Scientist: The target is a histidine kinase from a Flavobacteriaceae bacterium, possibly a single domain of it.

Target sequence: MNLLSKLIEKSAKILSNPEQDFEKRLVNLCNLFHKKISYYDWVGFYFSNFENKTLELNAFAGSPTDHKVIPFGKGVCGEVAVKNKSSIIPDVSIHENYISCNINVKSEIVVPIFYNKLNIGQIDVDSFTFNAFTEEDMLFLEEISKMVSKELNKVKK

Starting minibinder: QNLSFFDIYMVIIIVDYVNNGEVDESELSKLKKFFAKFNGTSPDDISDEDLKKFAEKALDFIKKLQQ

The predicted pose of the binder on its target:
């Protein structure tokens, strides 16, 4: 079983733990990925505030960021919020709509979290390595996002 | 129409209600309280038909924000 397959199993256990608040479960996921995947230099979960048209940081691992609130349409995260598609940015220095949160970030992947086809949030991962992310990372994060959405269904009650 | 602030949990209850009505009694009560506040009325005064219309309008508004 490869690293990402092992992390899927561990993520399921973390997300289903009824003894921890949902936000703490997301923090534990961020810490797991940040620690186990060497090129995941920052990992965060944002959820949409549709009244304010913003993405709001819920959980993260890595260096603190000033981008706790990101307007729709701004930066890679803001683009994903309106385009409803995962985005891999191999080199942030040439991306026109990039919001610099850390000078050392070289590449980024953003994956939306869908609840019944509604884009309600996203997983954002930054790397200090150019071209760090592949389709394998995208599929992994998309599976994580589906698991998060299923757990949201259970905890809304 | 402007929707007041609501958290992500209210959004997903609205989605479940509109798509297939899969909400329990607690969630249905939350929906009625939420929309009654905007209409200046009691939750008990909202018909099932009106509640569905309110929820559909709210979801349509949210979807338009993602264009």
């Amino acid at each position: 079983m490869n690293l990402l397959s092992k992390l899927i199993e561990k993520s399921a256990k973390i997300l289903s733990n009824p003894e921890q608040d949902f936000e703490k479960r997301l923090v534990n996921l961020c810490n797991l990925f940040h620690k186990k995947i060497s090129y995941y230099d920052w990992v965060g979960f944002y959820f949409s505030n549709f009244e304010n048209k913003t993405l709001e940081l819920n959980a993260f691992a890595g260096s603190p960021t000033d981008h706790k609130v990101i307007p729709f349409g701004k930066g890679v995260c803001g683009e994903v919020a309106v385009k409803n598609k995962s985005s891999i940015i191999p080199d942030v220095s040439i991306h026109e709509n990039y919001i610099s949160c850390n000078i050392n970030v070289k590449s980024e992947i953003v994956v939306p979290i869908f609840y019944n086809k509604l884009n309600i949030g996203q997983i954002d991962v930054d790397s200090f390595t150019f071209n760090a992310f592949t389709e394998e990372d995208m599929l992994f994060l998309e599976e994580i996002s589906k698991m998060v959405s299923k757990e949201l269904n259970k905890v809304k009650k | 129409q402007n929707l007041s602030f609501f958290d992500i949990y209210m959004v997903i209850i609205i989605v479940d209600y509109v798509n297939n009505g899969e909400v329990d009694e607690s969630e249905l009560s939350k929906l009625k309280k939420f929309f009654a506040k905007f209409n200046g009325t009691s939750p008990d005064d909202i018909s099932d038909e009106d509640l569905k219309k309110f929820a559909e309008k709210a979801l349509d508004f949210i979807k338009k924000l993602q264009q």

All structures and outcomes here are computed estimates that await testing by experiment.

What does D7R do in the binder's first helix?

Colleague: D7 has no stable contact with the target. The calculation favors the mutant, which becomes the current lead. R7 rests against target N49 and forms a salt bridge with E56, so a long, positive side chain probably suits this acidic neighbor better than a short, negative one.

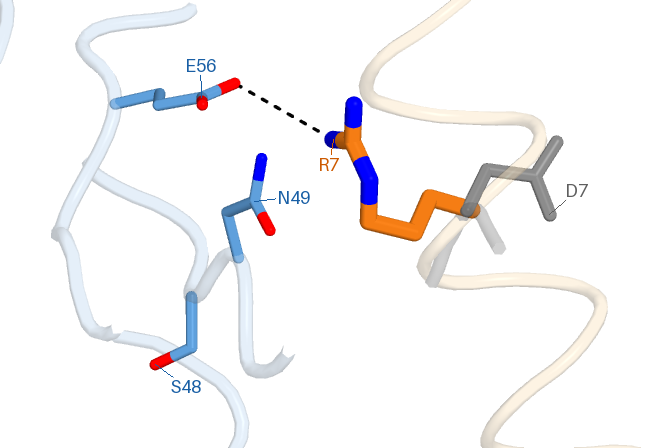
D7R near target S48, N49 and E56, with the old side chain gray, the new one orange and target residues blue. Throughout, dashed lines are the polar contacts of just the one model drawn; the text follows the consensus of the predictions, so the two can differ.

Scientist: With R7 in place, what about L59Q and I62V in helix 3?

Colleague: L59 grazes target L118, while I62 sits against F50 and L118. This mutant is far inferior to the current lead by the score, and it cannot be placed reliably on the target. Both changes remove hydrophobic surface, and either could be responsible.

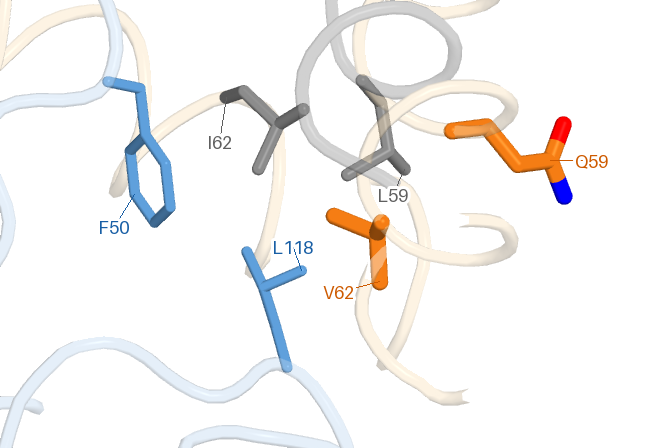
I62V and L59Q overlaid on the earlier design's pose, beside target F50 and L118.

Scientist: And I12D with Q66M?

Colleague: I12, in helix 1, nestles among target Y115, L152 and K156. Q66, in helix 3, touches target N119 and hydrogen-bonds to its backbone. The predicted effect is strongly negative, with no trustworthy binding arrangement. Burying a carboxylate is probably costly, but methionine also lacks glutamine's polar amide.

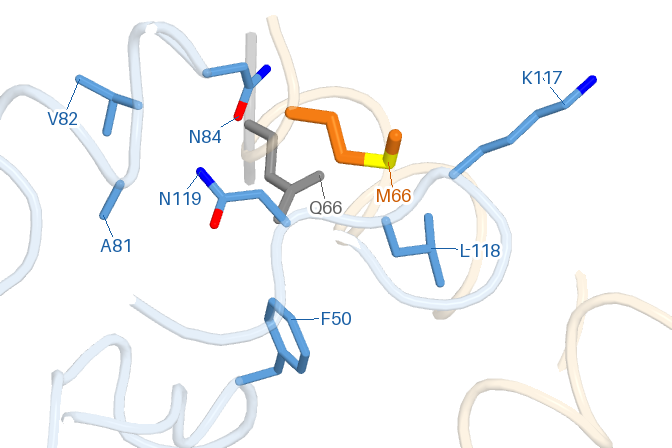
Q66M with target N84, L118 and N119.

Scientist: How do Q1H and D16F fare?

Colleague: Q1, at the binder's tip, brushes target E23 and N58. D16, in helix 1, lies against target Y115, hydrogen-bonds to it and makes a salt bridge with K156. The calculation heavily disfavors the pair and leaves the complex uncertain. Phenylalanine can make neither polar interaction, a plausible cause, although Q1H may contribute.

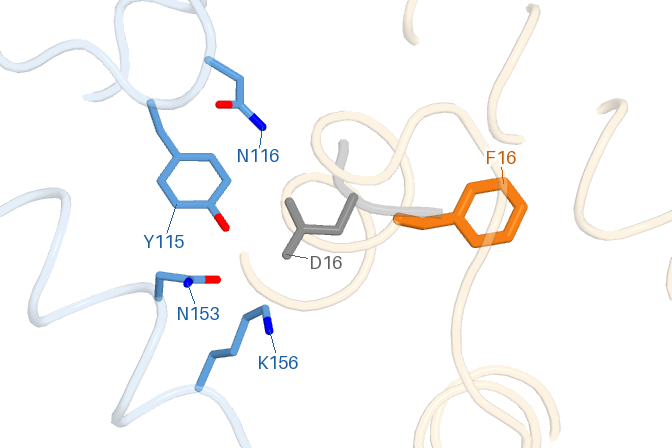
D16F superimposed on the earlier design's pose, near target Y115, N116, N153 and K156.

Scientist: What happens with Q1T and F5E?

Colleague: Q1 is peripheral, whereas F5, early in helix 1, contacts target F22, E23, F47 and N58. The predicted effect is about neutral, so the current lead stays. T1 finds no lasting partner, and E5 puts a negative charge near target E23. That looks unfavorable, and the contacts don't explain why it is tolerated.

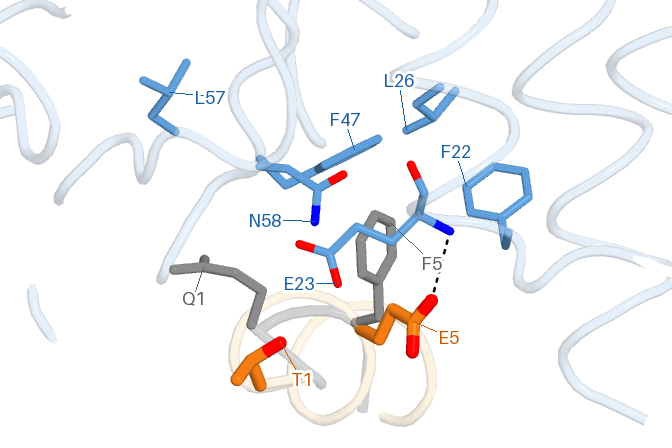
F5E and Q1T with target F22, E23, F47 and N58.

Scientist: What about Y9P, one helical turn along?

Colleague: Y9 lies across target L152, V155 and K156. Proline is inferior by the score. It only skims K156, and binder F5 loses target E23 and F47. Losing the ring probably matters, and proline may also distort the helix.

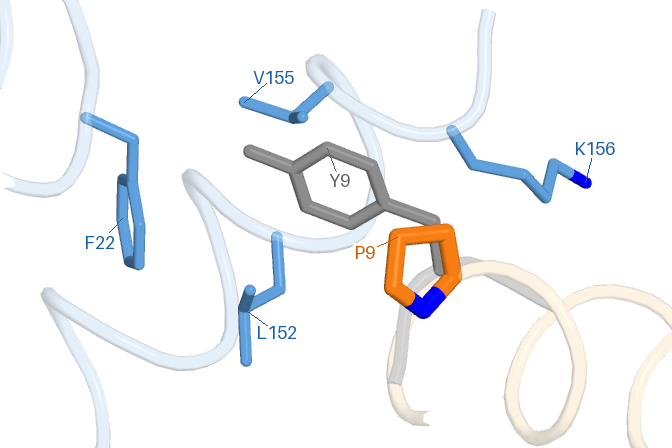
Y9P beside target L152, V155 and K156.

Scientist: And Y9F together with K63R?

Colleague: Y9 covers that same patch, and K63, in helix 3, just reaches target L118. The calculation has no real preference, and neither change is kept. F9 retains target L152, V155 and K156, while R63 remains marginal. This suggests that tyrosine's hydroxyl is dispensable.

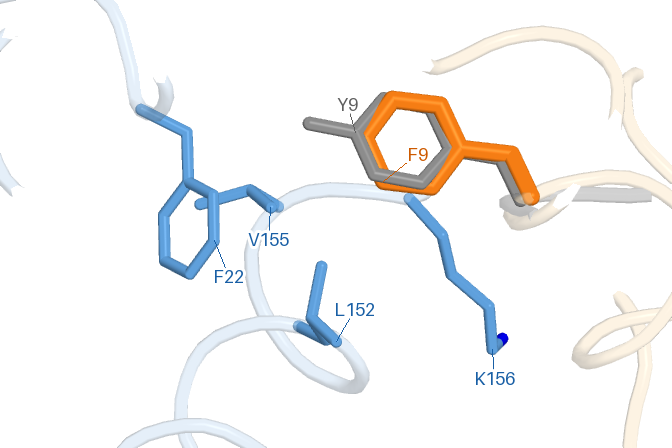
Y9F beside target L152, V155 and K156.

Scientist: How about I8K with Q66E?

Colleague: I8, in helix 1, fits against target F47 and I120, and Q66 bonds to the backbone of target N119. The mutant is strongly disfavored, with no dependable placement. Lysine may bring charge into a hydrophobic patch, and glutamate cannot donate a hydrogen bond as glutamine can. Their effects aren't separable here.

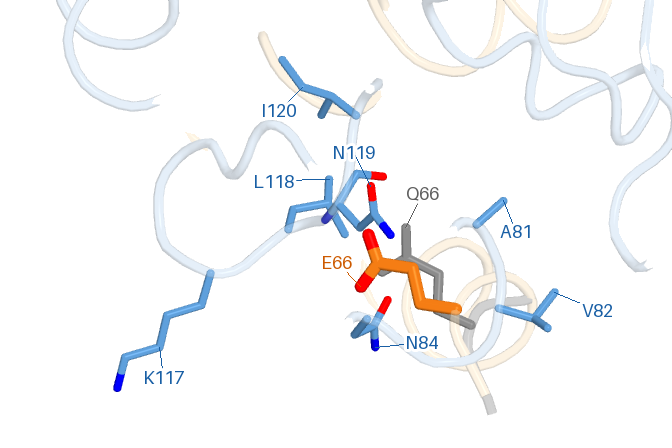
Q66E laid onto the earlier design's pose, near target N84, L118 and N119.

Scientist: What do N2S and I8A do?

Colleague: N2, in the opening loop, lightly touches target E23, while I8 meets F47 and I120. The predicted effect is negative. S2 gains a backbone hydrogen bond with E23, but A8 keeps only F47, and binder F5 loses that residue. Alanine may be too small to fill the space.

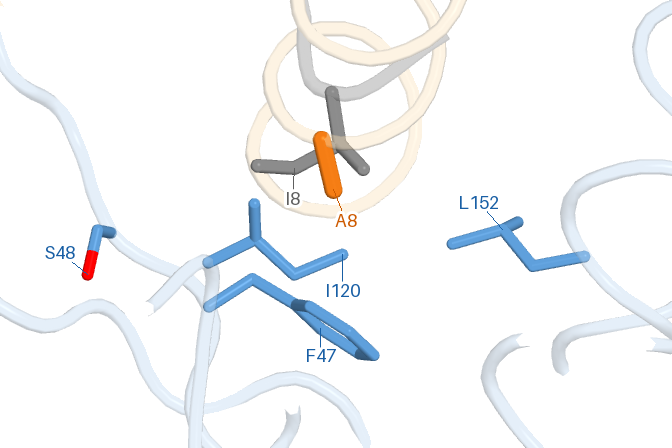
I8A with target F47, I120 and L152.

Scientist: And I12G with D24E?

Colleague: I12 occupies the site formed by target Y115, L152 and K156, and D24, in a binder loop, hardly reaches target K157. By the score this mutant is far inferior, and its position on the target is unresolved. Glycine probably empties the site and loosens the helix, though D24E isn't ruled out.

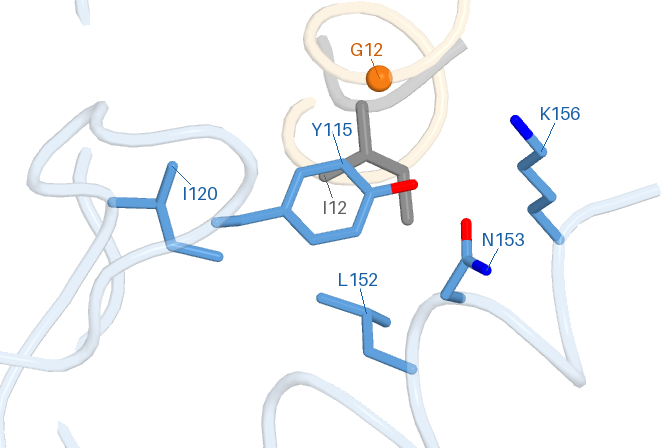
I12G among target Y115, I120, L152 and K156.

Scientist: What comes of I8P plus Y9W?

Colleague: I8 contacts target F47 and I120, and Y9 contacts L152, V155 and K156. There is a large negative predicted effect. P8 loses I120, W9 loses L152, and binder F5 comes away from target F22, E23 and F47. A proline kink, an oversized ring or both could be shifting helix 1.

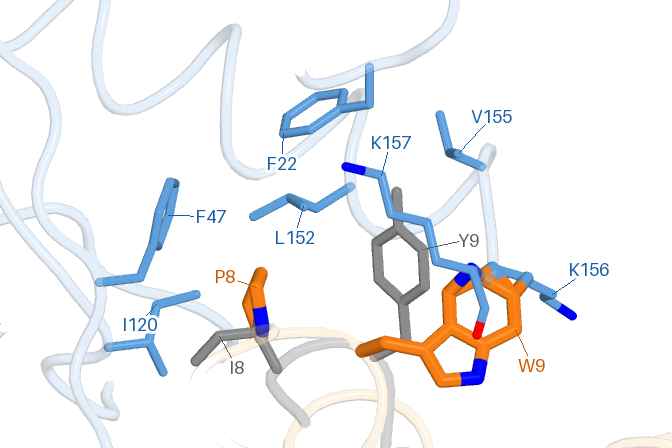
Y9W and I8P with target F47, I120, L152, V155 and K156.

Scientist: What about Q1L alone?

Colleague: Q1 has only glancing contact with target E23 and N58. The mutant is roughly level with the current lead and isn't adopted. L1 settles on nothing, so this terminus seems to contribute little.

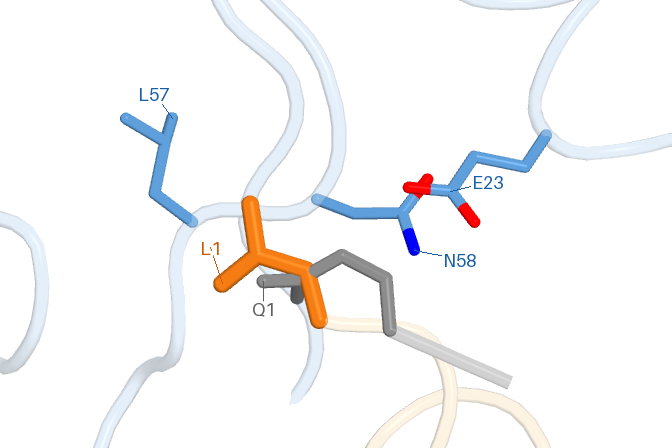
Q1L near target E23, L57 and N58.

Scientist: And I62L?

Colleague: I62 rests on target F50 and L118. The calculation disfavors leucine. It still touches both, but binder I13 loses target K156, and binder K30 loses a hydrogen bond to the backbone of target K157. Those losses also occur in neutral mutants, so the contacts don't explain this result. Isoleucine's shape may simply fit better.

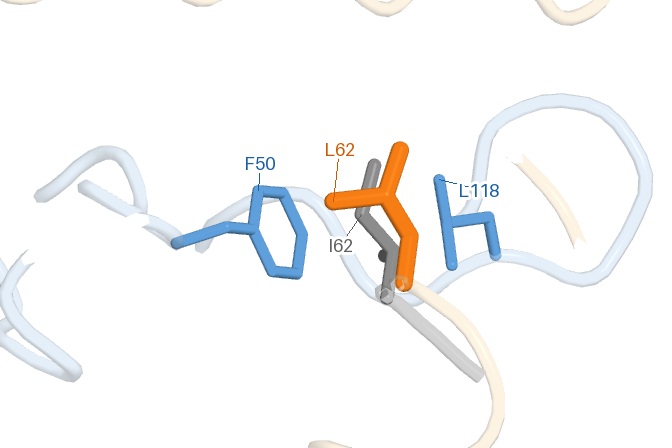
I62L against target F50 and L118.

Scientist: How do F5M and I12L compare?

Colleague: F5 touches target F22, E23, F47 and N58, and I12 touches Y115, L152 and K156. The pair is superior by the score, and both changes join R7 in the current lead. M5 keeps all its predecessor's partners except N58, while L12 keeps its own and adds target I120. Better hydrophobic fit is a reasonable inference, though neither change can take the credit alone.

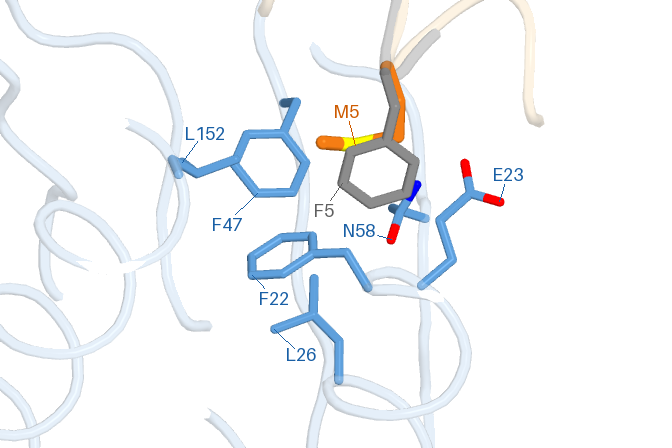
F5M with target F22, E23, F47 and N58.

Scientist: From there, what about L12F and L65F?

Colleague: L12 sits among target Y115, I120, L152 and K156, and L65, in helix 3, leans on F50 and K53. The calculation strongly disfavors this mutant. F12 adds target N153, and F65 trades F50 for F72. The rings may crowd the interface, or losing F50 may be costly. Touching more residues needn't mean fitting better.

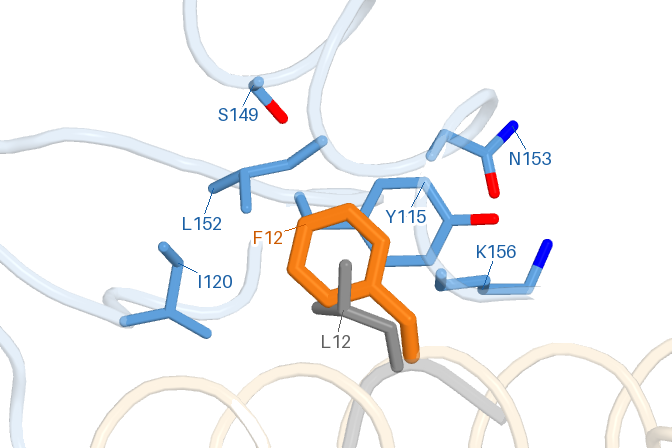
L12F among target Y115, I120, L152, N153 and K156.

Scientist: And E27Q with L59G?

Colleague: E27, in helix 2, forms salt bridges with target K156 and K157, while L59 skirts L118. The predicted effect is negative. Q27 scarcely meets those lysines, G59 has no stable target contact, and binder V15 loses target N116. Lost charge pairing could explain it, as could glycine destabilizing helix 3.

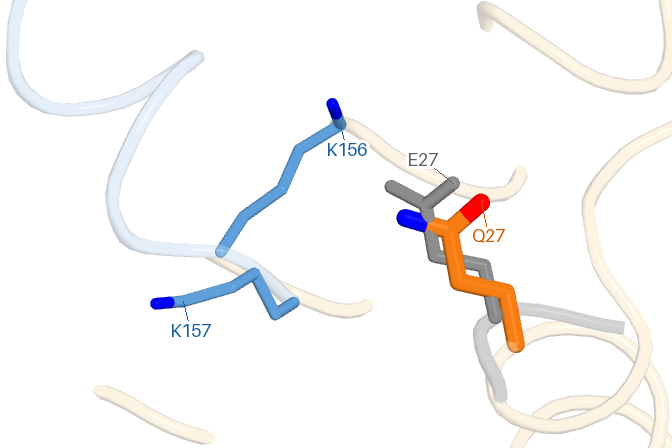
E27Q beside target K156 and K157.

Scientist: What do S4I and F38K do?

Colleague: S4, in helix 1, only brushes target E56, and F38, in helix 2, has no consistent target partner. The mutant is favored by the calculation and becomes the current lead. I4 lies against target F47, E56 and N58, and K38 forms a salt bridge with E51. The bridge from binder R7 to target E56 also reappears. Added packing and complementary charge may both help.

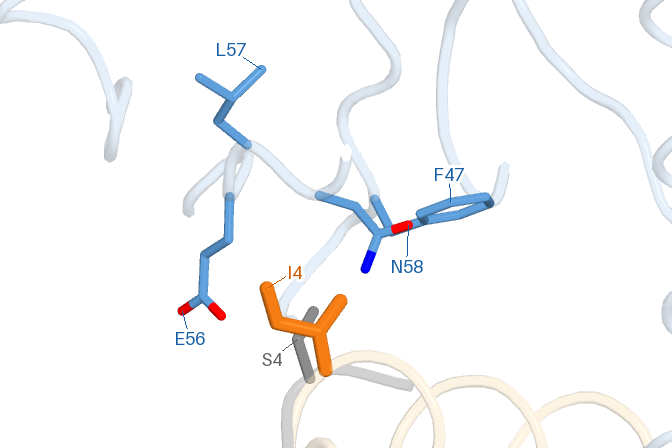
S4I with target F47, E56, L57 and N58.

Scientist: How about K63Q?

Colleague: K63 makes only faint contact with target L118. The score is essentially unchanged, so lysine stays. Q63 is just as peripheral, and binder E27 picks up a salt bridge with target K157. Charge at position 63 appears unimportant.

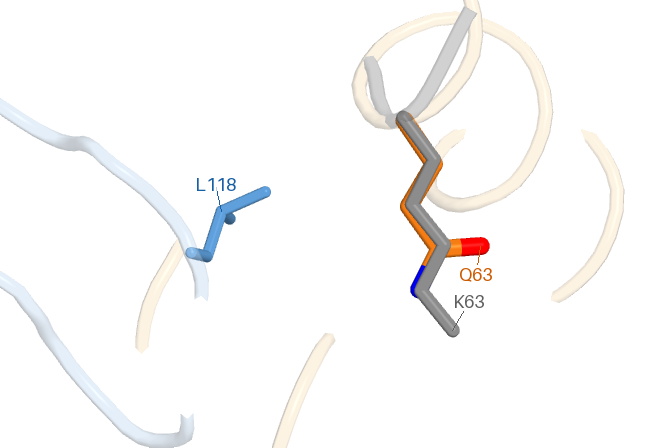
K63Q near target L118.

Scientist: And V11A in helix 1?

Colleague: V11 presses against target F50. The predicted effect is close to neutral, and valine is retained. A11 hardly reaches F50, while binder E27 again pairs with target K157. The valine contact may be minor, perhaps because helix 3 also covers F50.

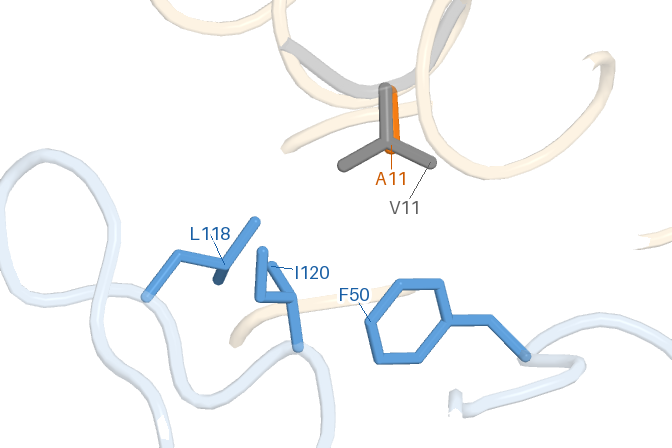
V11A with target F50, L118 and I120.

Scientist: Which design is best overall?

Colleague: The one carrying S4I, F5M, D7R, I12L and F38K. It is far superior to the start by the score, and its interface is predicted with confidence.

Final sequence: QNLIMFRIYMVLIIVDYVNNGEVDESELSKLKKFFAKKNGTSPDDISDEDLKKFAEKALDFIKKLQQ

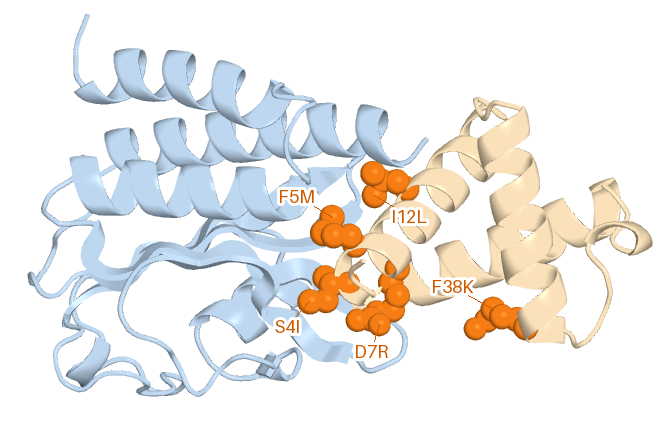
The whole final complex, with the target pale blue, the binder pale orange and side chains that differ from the start as orange spheres.

Scientist: So what does this target want from a binder?

Colleague: The predictions favor an intact first helix with a well-fitted hydrophobic face. Binder I4 and I8 cover target F47, with I8 also reaching I120. Tyrosine or phenylalanine at binder position 9 lies over target L152, V155 and K156, and leucine or isoleucine at 12 fits beside target Y115. From helix 3, I62 and L65 cover target F50, with isoleucine preferred to leucine at 62.

Around that core, the favored designs pair charges: binder R7 with target E56, binder K38 with target E51, and binder D16 and E27 with target K156. They also keep hydrogen bonds from binder D16 to target Y115 and from binder Q66 to the backbone of target N119. Binder positions 1, 5, 11 and 63 appear more forgiving.

The predictions argue against proline in helix 1, charged or tiny residues at 8 and 12, aromatic bulk at 12 and 65, and removing the acids at 16 and 27. Most of those warnings come from paired changes, so the blame on any single position remains an inference.